A binder to this site on the NIPSNAP domain-containing protein from Gammaproteobacteria had to deal with mixed chemistry: methionines and other nonpolar side chains lay among charged residues, beside a loop with exposed backbone groups.

The target sequence was: MATYHLRRYFLASDDATIAYLDIWHAHVASLAALNIATEGFFTVAERPREIVALLRFAEGANPEQAICDYMASPGFTQDMVGFDMTQIKHVEVQTLSPSVGSPLT

The starting design was an 87-residue minibinder: SRLERLRRKMEKHNPEVAEKIVKVFEELSDEPLELPFLKALQVLRDAMAEAKTDEEKASVKAIFELVVGFVRGVPASGNYGYLDPNN

Structure prediction before any mutation:
């Protein structure tokens, strides 16, 4: 079974949130190049400066290492061109395992 | 500490950039590791934009590789804010 990350990003401004949400379109492909699937990325109605992403890692992968490798990759670097990375104030990560009968495995 | 060893290695290339990066990891030690890494990448991007010579650019690239090695060395325990041997 695969390991998942539920990732929550908290942005400093409305403009930064809009910009980072747009970057997530590019992240889908750049993550996939590192064998990390994006199951979805989301806005949160109650928290307009929060972005949520659900990622799936390959079986046997170390998710922490895979994210570090991704952030060091040329794809991540290109995605973040023109974005002020200090606008990401906070990040929360939950590691998830599929439960028996869950549609995601 | 691992962070102090990183500081000493980075200082050989650029003391001012090294200090900025160490402060990022110190100030964000309770955060998932990717947040201080993001901030460090911003410091390095700014330093690269200010670099005027091939030697200065090579120094920024060397520090980037040291930071990447540092974050890859974090224990698989899942403690991303881990900058102290006690964590």
């Amino acid at each position: 079974m695969a390991t998942y990350h539920l990732r929550r990003y908290f942005l400093a401004s409305d403009d930064a949130t809009i910009a980072y949400l747009d970057i997530w379109h590019a992240h889908v492909a750049s993550l996939a190049a590192l064998n990390i699937a994006t199951e979805g990325f989301f806005t949160v109605a109650e928290r307009p400066r929060e972005i949520v992403a659900l990622l799936r890692f390959a079986e046997g992968a170390n998710p922490e290492q895979a994210i570090c490798d991704y952030m060091a990759s040329p794809g991540f670097t290109q995605d973040m061109v023109g974005f002020d990375m200090t606008q990401i104030k906070h990040v929360e990560v939950q590691t998830l395992s599929p439960s028996v009968g869950s549609p995601l495995t | 500490s691992r962070l102090e060893r990183l500081r000493r290695k980075m200082e050989k290339h650029n003391p001012e950039v090294a200090e900025k990066i160490v402060k990022v990891f110190e100030e964000l030690s309770d955060e998932p590791l990717e947040l201080p890494f993001l901030k460090a990448l911003q410091v390095l991007r700014d330093a690269m934009a200010e670099a005027k010579t091939d030697e200065e650019k090579a120094s920024v690239k060397a520090i980037f590789e040291l930071v990447v090695g540092f974050v890859r060395g974090v224990p698989a325990s899942g403690n991303y804010g881990y900058l102290d041997p006690n964590n």

All structures and binding effects here were computed, and none was tested by experiment. The binder engaged the target mainly through its third and fourth helices. Each variant made a single substitution in the incumbent, the best design up to that point, and was compared with it.

E34D, in the binder's third helix, was predicted to benefit binding. The glutamate had formed a salt bridge with target R7 and rested against target M71. Aspartate kept the bridge and gave up the M71 contact, while binder R72 gained a contact with target C68. The shorter side chain may have held the same charge with less conformational freedom, although the contacts did not clearly explain the gain. This variant became the incumbent.

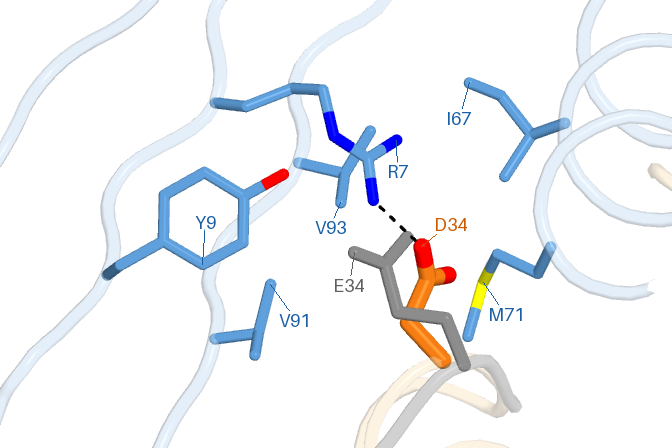
E34D is shown near target R7 and M71, with the old side chain in gray, the new one in orange and target residues in blue. Only one of the repeated predictions is pictured each time, with dashes for its possible hydrogen bonds; the discussion ignores those that don't recur across predictions.

By the model's reckoning, the K39H variant was a stronger binder than the incumbent. In the third helix, lysine had touched target T86 and hydrogen-bonded to the backbone of both T86 and I88. Histidine kept all of this except the bond to T86. New contacts appeared nearby, between binder E31 and target H90, binder P32 and target V91, and binder Q42 and target T86, suggesting that this edge of the interface had settled more closely. K39H was carried forward with E34D.

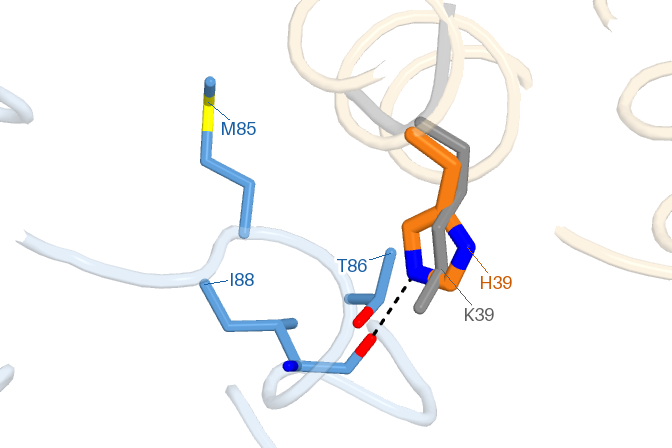
K39H is shown with target M85, T86 and I88.

Following Q42K, the target was expected to be bound about as well as by the incumbent. Glutamine, a turn further along the third helix, had lain against target M85 and T86 and hydrogen-bonded to the M85 backbone. Lysine lost that bond but stayed against both residues and reached target D84, while binder L41 lost contact with M85. A positive charge near the aspartate may have offset the losses, though no salt bridge was modelled. The incumbent stood.

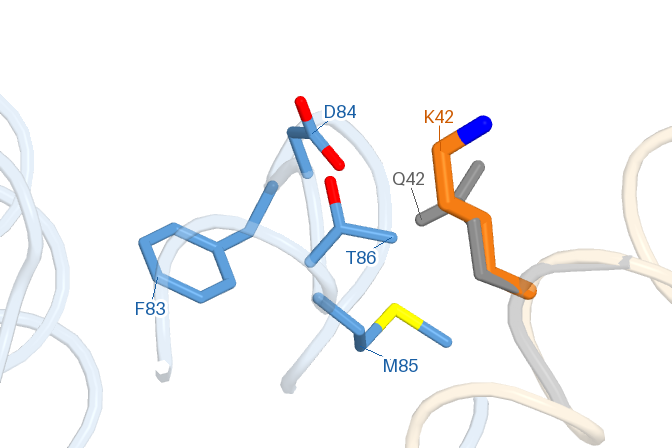
Q42K is shown beside target D84, M85 and T86.

For Q42F, the model expected binding to fall. Like lysine, phenylalanine touched target D84, M85 and T86, gave up the backbone hydrogen bond, and cost binder L41 its contact with M85. The contacts alone therefore did not separate the two outcomes. A plausible difference was that a rigid, nonpolar ring offered nothing to the loop's polar groups, whereas a flexible, charged chain could adapt to them. The substitution was rejected.

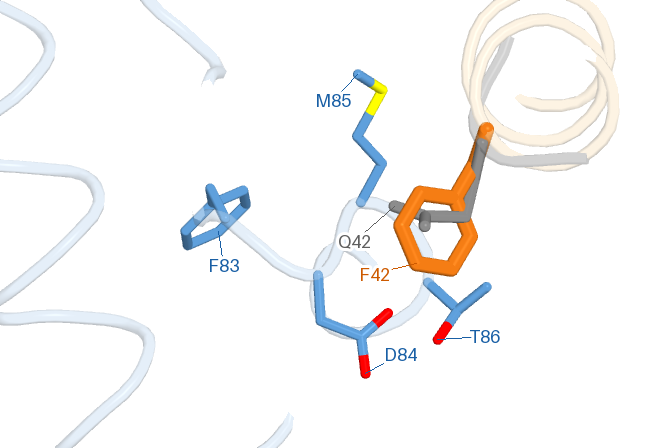
Q42F is shown against the target loop from F83 to T86.

F37A was predicted to harm binding. From the third helix, the phenylalanine ring had covered target C68 and M71, but alanine only grazed M71. The neighbouring binder residue L38 also lost its contact with target M85. Sulfur-containing side chains are good partners for an aromatic ring, and a methyl group probably left too much of that surface uncovered. F37 was retained.

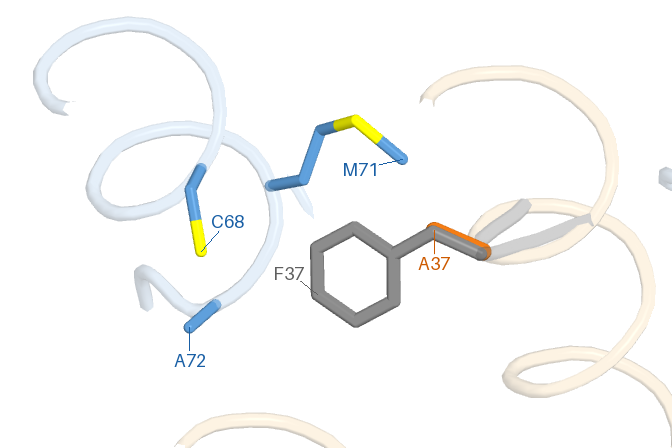
F37A is shown with target C68, M71 and A72.

The P75I variant was computed to be a stronger binder than the incumbent. Proline, in the binder's fourth helix, had made no consistent contact with the target. Isoleucine reached target E64 and Q65, although binder R72 lost its contact with target C68. Even polar side chains have methylene groups that a nonpolar partner can lean on, so the added packing may have accounted for the gain. Replacing proline also restored a backbone amide hydrogen, which could have steadied the helix. P75I joined E34D and K39H in the incumbent.

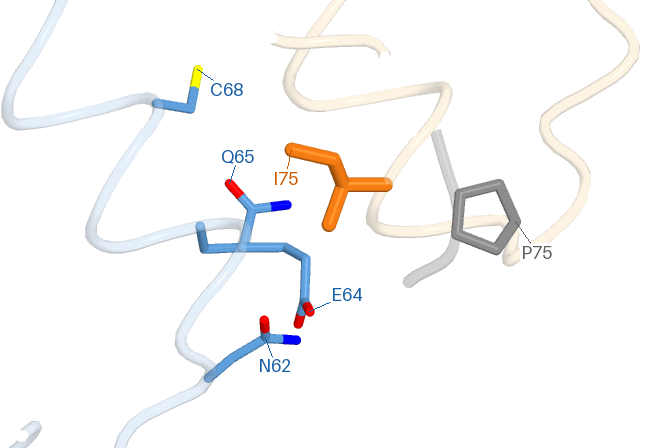
P75I is shown among target N62, E64, Q65 and C68.

After Q42N, the target was predicted to be held about as well as before. Asparagine preserved both the hydrogen bond to the backbone of target M85 and the packing against that residue, but no longer touched target T86. The shorter amide evidently still reached the loop backbone, and the T86 contact appeared to add little. The incumbent kept Q42.

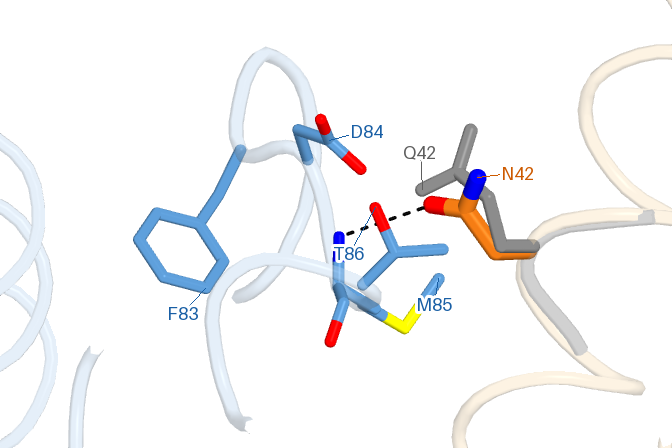
Q42N is shown alongside target F83, D84, M85 and T86.

For H39V, binding was expected to hold. Histidine had rested on target T86 and hydrogen-bonded to the backbone of target I88, whereas valine merely brushed T86. Binder L35 lost contact with target K89 and H90, and target M85 exchanged its contact with binder L41 for one with binder R45. These changes were mostly losses and did not explain the even result, but they suggested that the bond to I88 was dispensable in this setting. H39 stayed in place.

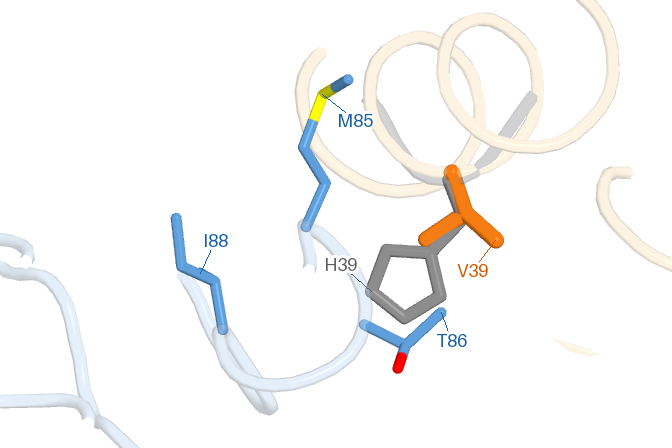
H39V is shown near target M85, T86 and I88.

F64H was essentially inconsequential for predicted binding. The phenylalanine, in the fourth helix, had leaned on target A72, while histidine found no lasting partner on the target. Binder L41 also slipped out of contact with target F76. A ring meeting a lone alanine methyl group probably buried little surface, so there may have been little to lose. The incumbent was unchanged.

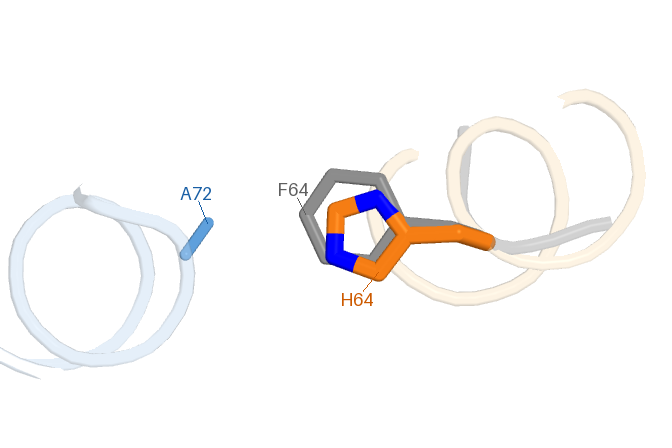
F64H is shown with target A72.

By the model's estimate, the L38E variant was a far weaker binder than the incumbent. Leucine had projected from the third helix into a nonpolar cluster formed by target M71, F76, M85 and I88. Glutamate remained against M71, F76 and M85 but lost I88. Its neighbours were disturbed too: binder H39 moved its hydrogen bond from the backbone of target I88 to that of M85, and binder L35 lost target K89 and H90. New contacts from binder H39 to target M85 and binder R45 to target T77 did not compensate. The likely cost was stripping water from a carboxylate and placing it among side chains that could not balance its charge. The substitution was discarded.

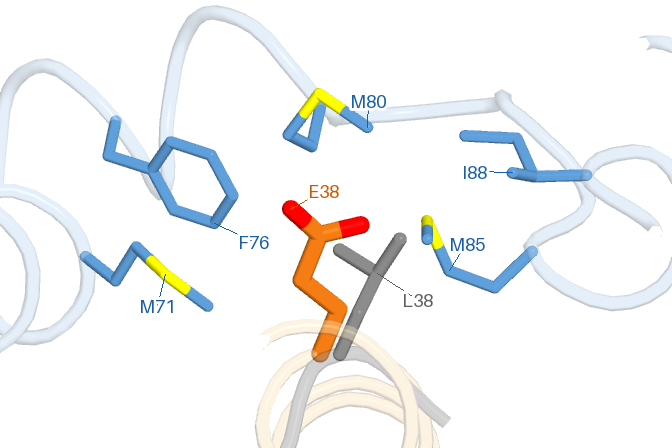
L38E is shown among target M71, F76, M80, M85 and I88.

With E31Q, the target was expected to be bound much as it was by the incumbent. This binder loop residue had both hydrogen-bonded to target H90 and lain against it. Glutamine kept the hydrogen bond without the packing. Since a neutral amide served about equally well, the negative charge seemed unnecessary here. The substitution was not carried forward.

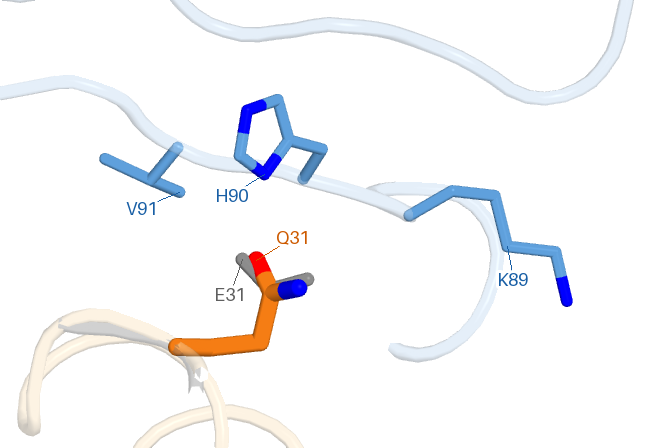
E31Q is shown beside target K89, H90 and V91.

For D34E, which restored the starting residue, the model expected binding to stay about level. Glutamate maintained the salt bridge with target R7 and added contacts with target M71 and V91, while binder L35 lost its own contact with V91. The earlier advantage of aspartate thus did not reappear in a binder that now carried H39 and I75. Any preference for the shorter acid may have depended on its surroundings, and the feature common to both was the pairing with R7. The incumbent kept D34.

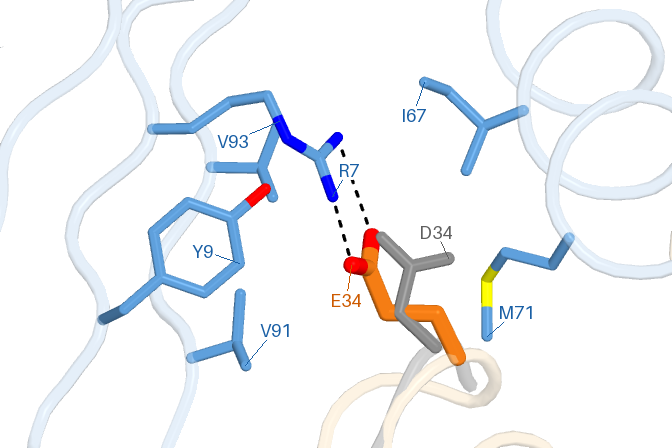
D34E is shown with target residues including R7, M71 and V91.

E31G made no appreciable difference to modelled binding. Removing the side chain ended both the hydrogen bond and the packing with target H90, while binder P32 picked up a contact with target V93. That contact may have offered some compensation, or a hydrogen bond at the edge of the site, in competition with water, may have been worth little to begin with. The incumbent remained as it was.

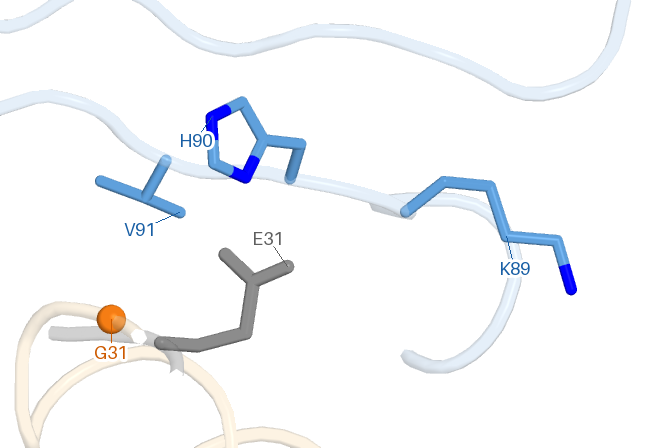
E31G is shown near target K89, H90 and V91.

The F64E variant was reckoned by the model to be about as good a binder as the incumbent. As with histidine at this position, the contact with target A72 disappeared and binder L41 lost target F76. Glutamate made no persistent contact with the target, so its charge could presumably remain in water, unlike the glutamate placed among nonpolar residues at binder position 38. F64 was kept.

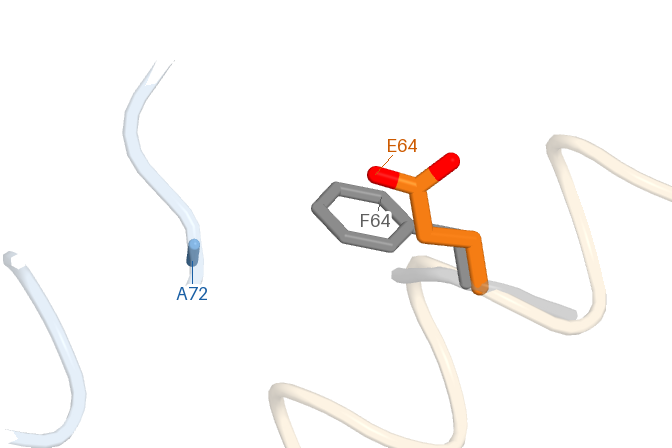
F64E is shown together with target A72.

Following E16K, the predicted hold on the target was about the same. This position lay in the binder's second helix, and neither glutamate nor lysine engaged the target in any sustained way. The charge reversal was probably too remote from the interface to matter, and it was not adopted.

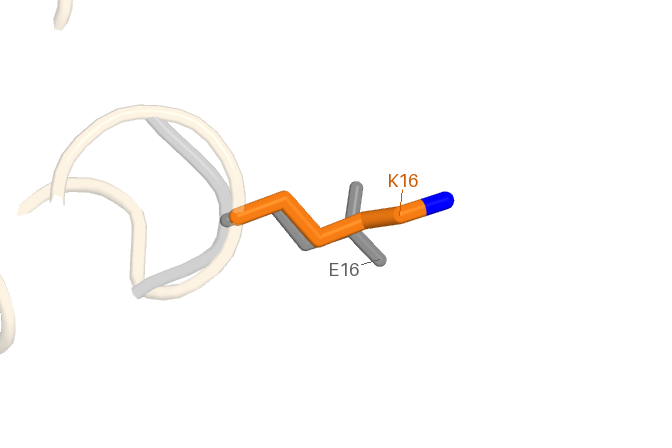
E16K is shown on the binder, with no target residue close enough to be drawn.

For L41I, the model expected binding to hold steady. Leucine, in the third helix, had touched target M71, F76 and M85. Isoleucine kept the methionines and lost F76, while binder R45 gained a contact with M85. A nonpolar side chain of the same size seemed to cover this patch adequately despite its different branching. The incumbent retained L41.

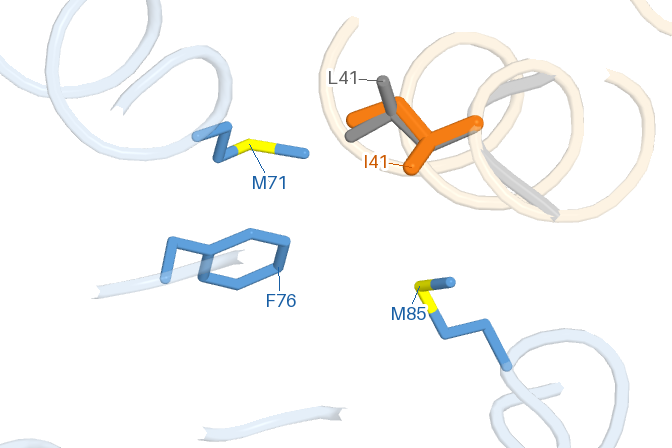
L41I is shown with target M71, F76 and M85.

The best design overall combined E34D, K39H and P75I. It was predicted to bind far better than the starting design, and its interface was modelled with confidence.

Its sequence was: SRLERLRRKMEKHNPEVAEKIVKVFEELSDEPLDLPFLHALQVLRDAMAEAKTDEEKASVKAIFELVVGFVRGVIASGNYGYLDPNN

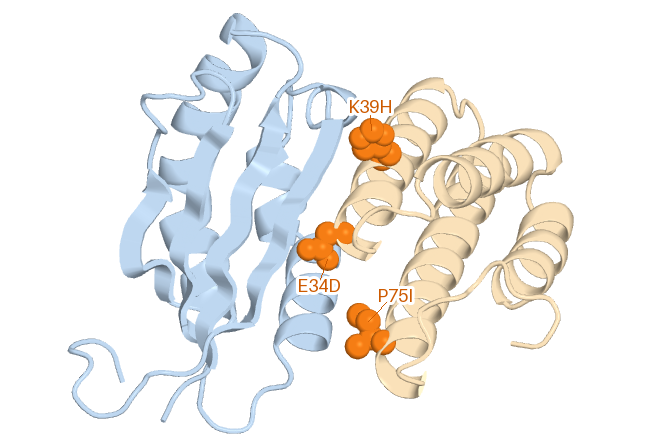
The whole final complex is shown with the target in pale blue, the binder in pale orange and the side chains that differ from the start as orange spheres.

Above all, the predictions favored nonpolar coverage of target C68, M71, F76, M85 and I88 by the binder's third helix. That meant leucine at binder position 38, a large ring at 37, and either leucine or isoleucine at 41. In the fourth helix they favored isoleucine over proline at 75, reaching target E64 and Q65. Binder L35, V68 and V71 added further packing, binder R45 bonded to the backbone of target M80 and F83, and binder R72 paired with target D69, but none of these was varied, so their importance remained unknown.

Around that core the predictions allowed more freedom. Either acid at binder position 34 paired with target R7. At 39, histidine was preferred to lysine, and valine did about as well as histidine. Position 42 accepted glutamine, asparagine or lysine, all of them polar, while 16, 31 and 64 tolerated every substitution tried. The changes to avoid for predicted binding were shrinking binder F37 to alanine, setting phenylalanine at 42 against the target loop and, most of all, burying a negative charge at 38.